The target was a signal transduction protein with CBS domains from Candidatus Thermoplasmatota.

Target sequence: MKKVRDIRNLITPNASVVYENASLSKIAEEMIKDPKTTAVYVIDENKKLKGVIPLDELIQYIYYEYIPQDYIMYHFPLVLSNDATAQDIMLPPVYVKDTDTITDAFKKMFKNRMKEVPVVDEDMHVIGDLNMLELIMAWLSSVKNAD

Starting minibinder: MEGLKIARARYPNGEGHSFLPKDKADPELRERFQRIVDRHRADPGLTVEVISPETKEEVRRELEELLEEVERRGADDDYSWRLRRILRRFLEEA

Structure prediction before any mutation:
Amino acid sequence: MKKVRDIRNLITPNASVVYENASLSKIAEEMIKDPKTTAVYVIDENKKLKGVIPLDELIQYIYYEYIPQDYIMYHFPLVLSNDATAQDIMLPPVYVKDTDTITDAFKKMFKNRMKEVPVVDEDMHVIGDLNMLELIMAWLSSVKNAD
Amino acid sequence: MEGLKIARARYPNGEGHSFLPKDKADPELRERFQRIVDRHRADPGLTVEVISPETKEEVRRELEELLEEVERRGADDDYSWRLRRILRRFLEEA
């Protein structure tokens, strides 16, 4: 059975990370560095994973004032800030491990609506990245081998 | 705490949200806050209240009420988690 470690280096081998005090500009720079990036991961001074910033959350935070009125989600909290940092906008840390099966990784990504998740070690250090593109590649390989 | 404003936008069933400027002295942030308040007031289904708490204890009470409301709604743990962290830091600075 294939594991996260078998596929995570195929397309997105490197995780995009920022520290908790990173500015919005720094987060945005990390997000746009590679067109395959859809999330930036937040780490503390000991490099332990603290949270995640999906592209969809980042763009809504930056462009909140331009969201059409009838699409605003009323439970989206608004503490207005010009100096927001990564720790202000991050969501809970969703992650997978090298030893997870790709099926279990998919379930976690689906449940949390994540297209990309960090891969961590036993100390919660980010050691890699898992992208849904890598899940597609694994499926494609299985179909081609069956033929 | 002087000049701090909190806007509360609610439908009759109690659903809605609240927002406030983090830096009450920042003129650009106050203008942004007012634009958002005005947008919400244009929705005939919302009741929008702007309050100006005068003491740290009043600010704390209002923000704790926001946290309780989010938890009562059975809200997405992700949003509750983030809101709780932001408001706690805001309260420590207040």
């Amino acid at each position: 059975m294939k594991k996260v470690r078998d596929i995570r280096n195929l397309i997105t081998p490197n995780a995009s990370v920022v520290y908790e005090n990173a500015s919005l500009s720094k987060i945005a720079e990390e997000m746009i560095k590679d067109p395959k990036t859809t999330a930036v991961y937040v780490i503390d001074e000991n490099k332990k994973l603290k949270g995640v910033i999906p592209l969809d959350e980042l763009i809504q935070y930056i462009y909140y004032e331009y969201i059409p009125q009838d699409y605003i989600m009323y439970h989206f909290p608004l503490v207005l800030s010009n100096d927001a940092t990564a720790q202000d906008i991050m969501l809970p840390p969703v992650y997978v491990k090298d030893t997870d099966t790709i099926t279990d990784a998919f379930k976690k990504m689906f449940k949390n609506r994540m297209k990309e998740v960090p891969v961590v070690d036993e100390d919660m250090h980010v050691i890699g990245d898992l992208n849904m593109l890598e899940l597609i590649m694994a499926w494609l390989s299985s179909v081609k081998n069956a033929d | 705490m002087e000049g701090l404003k909190i806007a509360r936008a609610r439908y009759p069933n109690g659903e809605g949200h609240s927002f406030l400027p983090k830096d009450k002295a920042d003129p650009e942030l106050r203008e942004r806050f007012q634009r958002i308040v005005d947008r919400h007031r244009a929705d005939p289904g919302l009741t929008v209240e702007v309050i100006s708490p005068e003491t740290k204890e009043e600010v704390r009470r209002e923000l704790e009420e926001l946290l309780e409301e989010v938890e009562r709604r059975g809200a997405d743990d992700d949003y509750s988690w983030r809101l709780r962290r932001i408001l706690r830091r805001f309260l420590e600075e207040a």

None of these binders was made or assayed; all structures and outcomes were computed.

Trial 1, G3D+H17A+L20F, was computed to be roughly neutral, so the starting design remained the template. Binder Ala17 still rested against target Tyr74, as histidine had, and position 3 stayed outside the interface. Binder Leu20 had formed backbone hydrogen bonds with target Leu78 and Leu80, which Phe20 only grazed. New packing of binder Phe19 and His40 against target Tyr64 may have offset that loss.

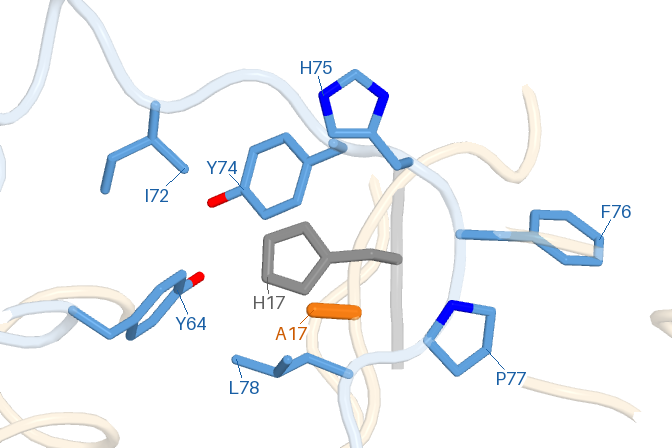
H17A, with the old side chain in gray, the new one in orange, and target residues including Tyr74, Phe76 and Leu78 in blue. Here and below, any dashes link polar atoms that lie close in one sampled model; some don't hold up in repeat predictions, and the text doesn't count them.

In trial 2, the L20M+R32V+R82L variant was predicted to bind more weakly. It had no reliable pose, leaving only the old contacts to interpret. Binder Arg32 and Arg82 had formed salt bridges with target Glu65 and Glu57, respectively. Hydrocarbon side chains cannot replace such charge pairs, a plausible cost, although the strand swap at position 20 may also have contributed.

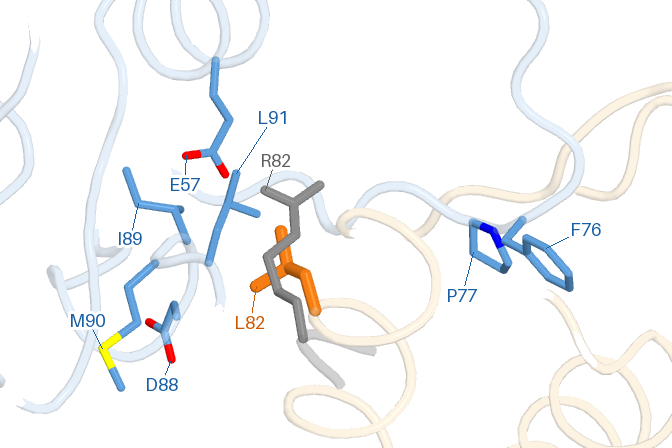
R82L among target residues including Glu57, Phe76, Ile89 and Leu91.

Trial 3 introduced E28R+R32A+R35A and was computed to be unfavorable. Again the binder could not be placed with confidence. Its Glu28 had only brushed target Asn82, whereas its Arg32 and Arg35, a helical turn apart, had both paired with target Glu65. Removing both partners of that carboxylate seemed the likelier explanation.

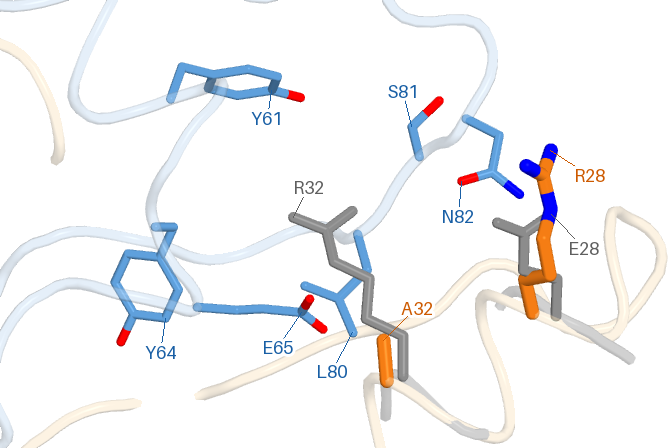
R32A and E28R, laid onto the template's pose, near target Tyr61, Glu65, Leu80 and Asn82.

With Y11F+D43N, trial 4 was predicted to bind much more tightly and became the template. On the binder's first strand, Tyr11 had packed against target Tyr74; Phe11 reached Ile72 and Met73 as well. Shedding the hydroxyl may have let the ring settle into this largely nonpolar patch. Binder loop residue 43 lost its charge but still hardly met target Gln69. Elsewhere, binder His40 gained a hydrogen bond and packing with target Tyr64. Neither swap was tried alone, so the credit belonged to the pair.

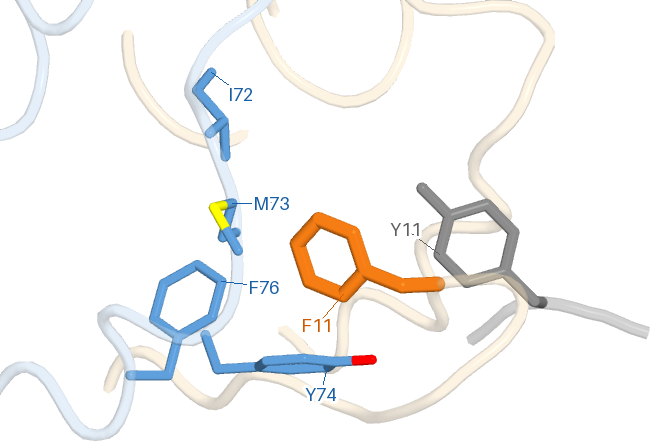
Y11F, with the old binder laid onto the new pose, beside target Ile72, Met73, Tyr74 and Phe76.

Trial 5, G16D+L29F+R39E, was computed to be strongly unfavorable, and no dependable pose emerged. In the template's first helix, Arg39 had hydrogen-bonded to the backbone of target Glu65 and Ile67, while binder Leu29 lay against target Leu80, Ser81 and Asn82. A glutamate side chain cannot donate those bonds and might be repelled by Glu65. The bulkier ring at 29 and the new charge at 16 were also possible causes.

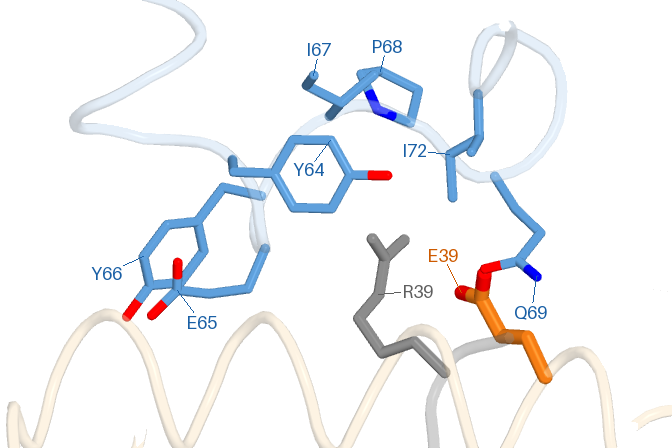
R39E, superimposed on the template's pose, with target residues including Glu65, Ile67 and Gln69.

The F11M+R39Q+R82Y variant of trial 6 was predicted to bind far more weakly. Its placement was uncertain, but each swap altered an established contact. The binder gave up the ring lying on target Ile72, Met73 and Tyr74, the arginine bonded to the target backbone around Glu65, and the charge paired with target Glu57. Any of these losses could have mattered.

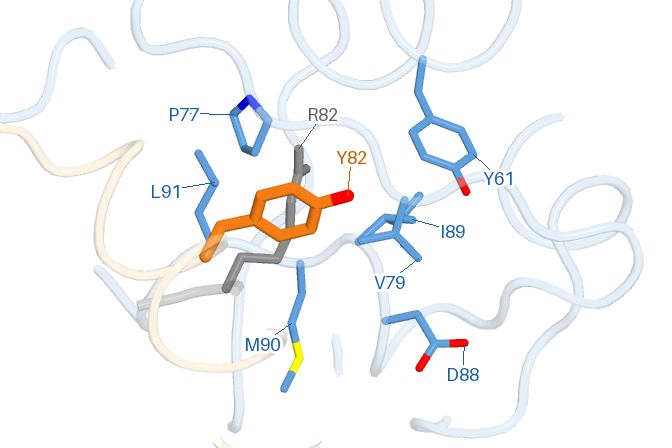
R82Y near target residues including Pro77, Asp88, Ile89 and Leu91.

Trial 7 combined F19D+L29I+H40R and was computed to be highly unfavorable, with no trustworthy model of the complex. In this template, binder Phe19 supplied the backbone hydrogen bonds to target Leu78 and Leu80 and packed against Val79. Aspartate favors strands poorly and may have disturbed that pairing. The other swaps reshaped binder Leu29 and removed the His40 ring that had met target Tyr64 and Ile72.

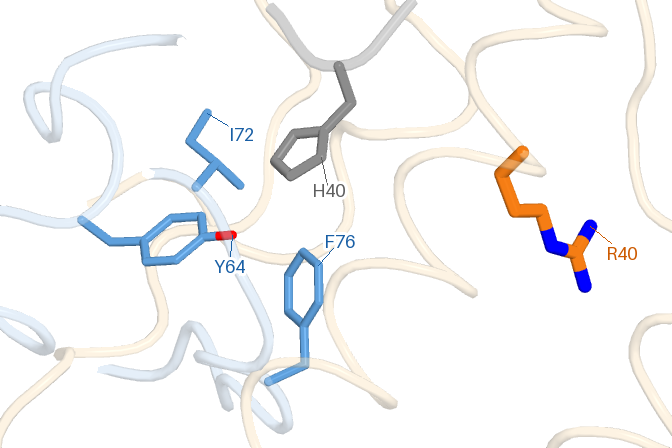
H40R, laid onto the template's pose, beside target Tyr64, Ile72 and Phe76.

In trial 8, G16L+S18V+R73E was computed to be favorable, and all three swaps entered the template. On the binder's second strand, Leu16 reached target Ile72, where glycine had made no lasting contact. Binder Val18 packed against target Leu78 and Leu80, whereas serine had only skimmed the surface. Valine suits both a strand and nonpolar neighbors, so better hydrophobic packing was a reasonable reading. Binder position 73 made no stable contact before or after.

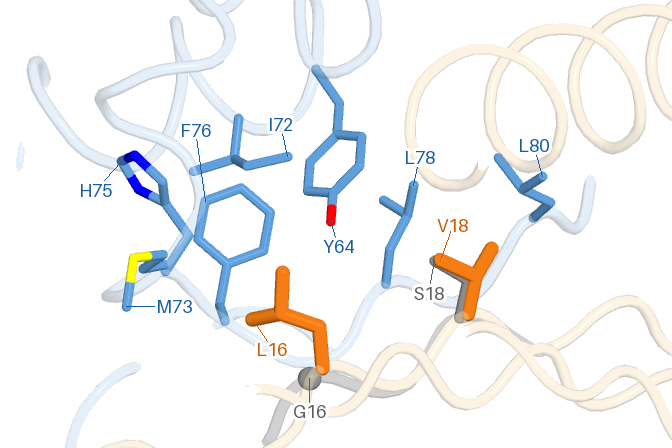
S18V and G16L with target residues including Ile72, Met73, Leu78 and Leu80.

Trial 9, K5M+E31K+G45K, was predicted to bind more tightly and became the next template. The swaps lay in the binder's first strand, first helix and a loop, and none of the old or new residues steadily touched the target. Elsewhere, binder Lys24, Asp26 and Leu29 gained contacts with target Asn82, while Lys24 lost a salt bridge to target Asp83. The contacts did not explain how the swaps produced the gain.

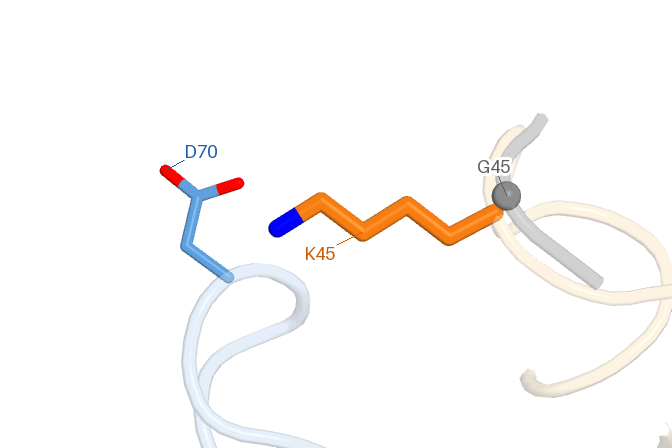
G45K shown with target Asp70.

R39M+R82N, in trial 10, was computed to be strongly unfavorable. Binder Met39 packed against target Tyr64 and Glu65 but lost arginine's hydrogen bonds to the backbone of Glu65 and Ile67. In the binder's third helix, Asn82 retained contact with target Pro77 and bonded to the Met90 backbone, yet lost the Glu57 salt bridge and the packing against Phe76 and Leu91. Arginine's combination of reach, charge and hydrogen-bond donors appeared hard to replace at one or both sites.

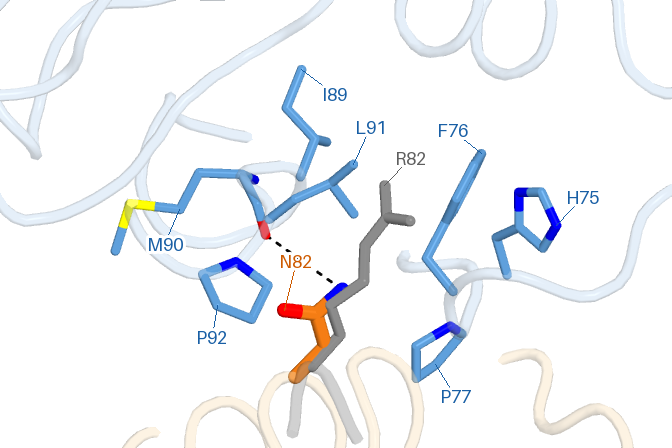
R82N among target residues including Phe76, Pro77, Met90 and Leu91.

Trial 11 carried F11T+F33L and was predicted to bind much more weakly. Binder Thr11 touched target Tyr74 but no longer Ile72 or Met73, while binder Leu33 still met target Leu80, as phenylalanine had. The smaller footprint at position 11 was the more visible explanation, though the binder also lost contacts with target Asn82.

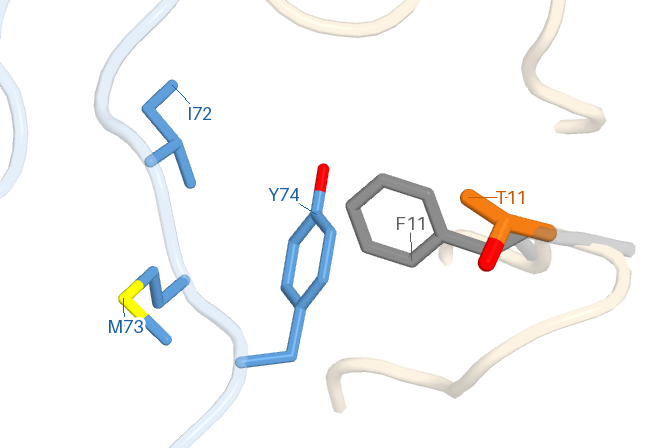
F11T beside target Ile72, Met73 and Tyr74.

For trial 12, V18Y+Y79N+R89H, the computed effect was highly unfavorable. Binder Tyr18 kept target Leu78 but lost Leu80, so a larger side chain covered less of this site. Binder Asn79 lay along target His75, Phe76 and Pro77 without reaching Tyr74, and binder His89 lacked arginine's salt bridge to target Asp88. Each swap removed something, and their costs could not be separated.

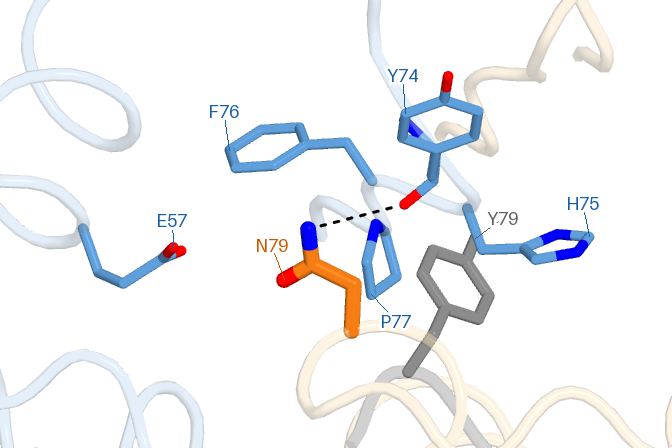
Y79N with target Glu57, Tyr74, His75, Phe76 and Pro77.

The F33H+Y79H variant in trial 13 was predicted to bind far more weakly. Binder His33 still contacted target Leu80, and binder His79 kept target Phe76 and Pro77 while losing Tyr74 and His75. A ring alone was apparently insufficient: histidine may have been too polar beside the leucine, too short to span the target loop, or both.

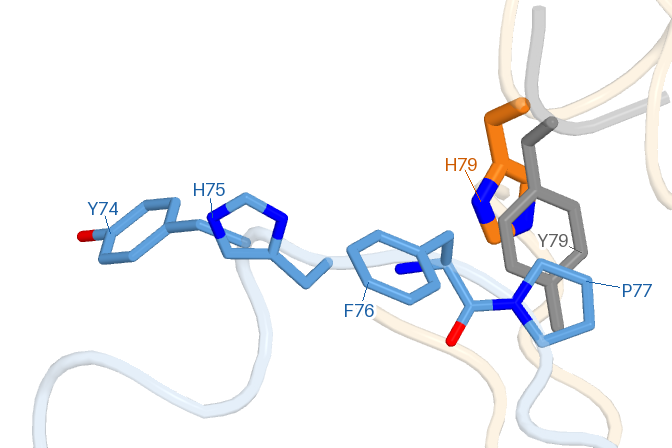
Y79H alongside target Tyr74, His75, Phe76 and Pro77.

Trial 14, E15Q+R32E, was computed to be strongly unfavorable. Binder position 15 made only glancing contact with target Tyr74 in either form. Binder Arg32 had paired with target Glu65 and donated hydrogen bonds to the backbone of Tyr61 and Ile62. Glu32 kept its packing against target Leu80, but lost those bonds and placed a negative charge near Glu65. Although not isolated, this charge reversal was the probable cause.

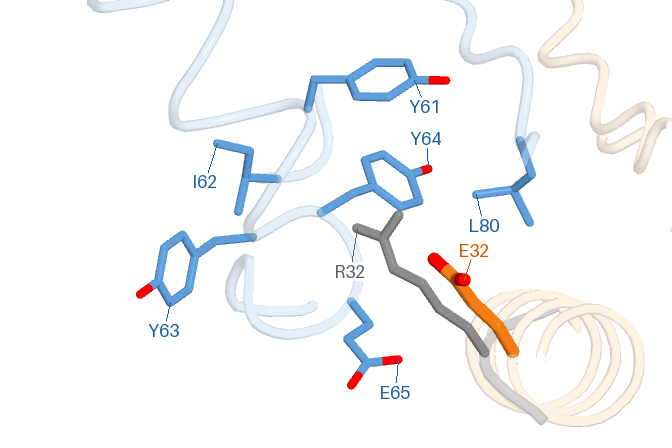
R32E near target residues including Tyr61, Ile62, Glu65 and Leu80.

In trial 15, the binder bearing F11R+K24S+N43E was predicted to bind much more weakly. Its Arg11 retained only target Tyr74, suggesting that a long, charged side chain could not stand in for the phenyl ring. Binder Ser24 lost lysine's contacts with target Asn82 and Asp83, and binder Glu43 lost the hydrogen bonds that asparagine had by then formed with target Gln69.

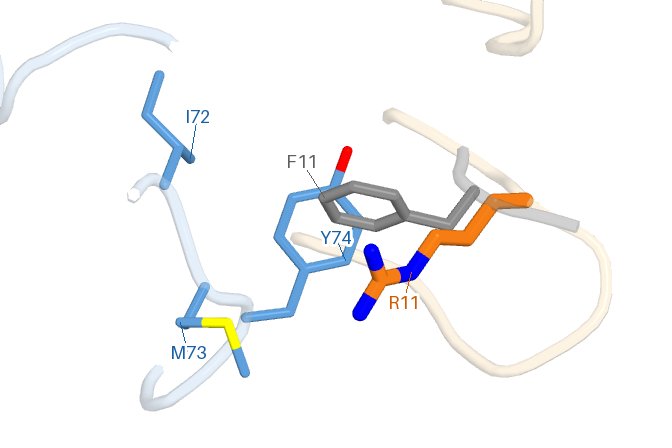
F11R next to target Ile72, Met73 and Tyr74.

Trial 16, F11G+N13S, was computed to be unfavorable. Without a side chain, binder position 11 lost its hold on target Ile72, Met73 and Tyr74. Binder Ser13, in the adjoining loop, gained a contact with Tyr74 that asparagine had lacked. This may have softened the loss, but the differing companion swaps prevented ranking glycine against the other replacements for Phe11.

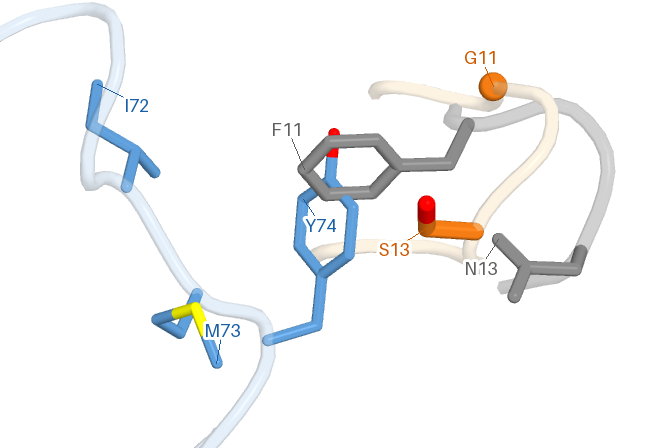
F11G and N13S with target Ile72, Met73 and Tyr74.

The best design overall was the template from trial 9. It carried K5M+Y11F+G16L+S18V+E31K+D43N+G45K+R73E, had a confidently modelled interface, and was predicted to bind much more tightly than the starting design.

Final sequence: MEGLMIARARFPNGELHVFLPKDKADPELRKRFQRIVDRHRANPKLTVEVISPETKEEVRRELEELLEEVEREGADDDYSWRLRRILRRFLEEA

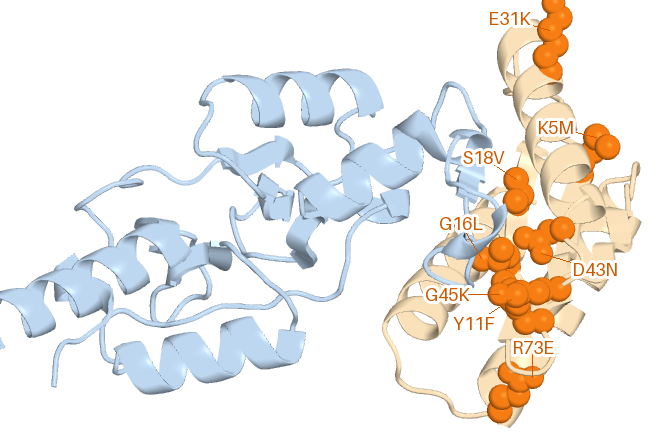
The whole final complex, with the target in pale blue, the binder in pale orange, and side chains that differ from the start as orange spheres.

Against this target, the predictions favored a binder strand paired through its backbone with target Leu78 and Leu80, here using positions 17 and 19, and flanked by nonpolar side chains. The preferred binder had Phe11 and Leu16 on the target's Ile72 to Tyr74 patch, and Val18, Leu29 and Phe33 around target Leu80. Binder Tyr79 spanned the target loop from Tyr74 to Pro77, while binder Trp81, never varied, covered target Met90 to Pro92.

The models also favored binder arginines facing target carboxylates and backbone carbonyls: Arg32, Arg35 and Arg39 around Glu65, Arg82 at Glu57, and Arg89 at Asp88. Binder His40 and Asn43 added hydrogen bonds to target Tyr64 and Gln69. The predictions argued against removing those arginines, placing acids near target Glu65, or trading the aromatic residues at binder positions 11, 19, 33 and 79 for smaller or more polar ones. Because every trial combined swaps, these preferences were inferences, best supported at positions 11, 32, 39 and 82, where several different replacements pointed the same way.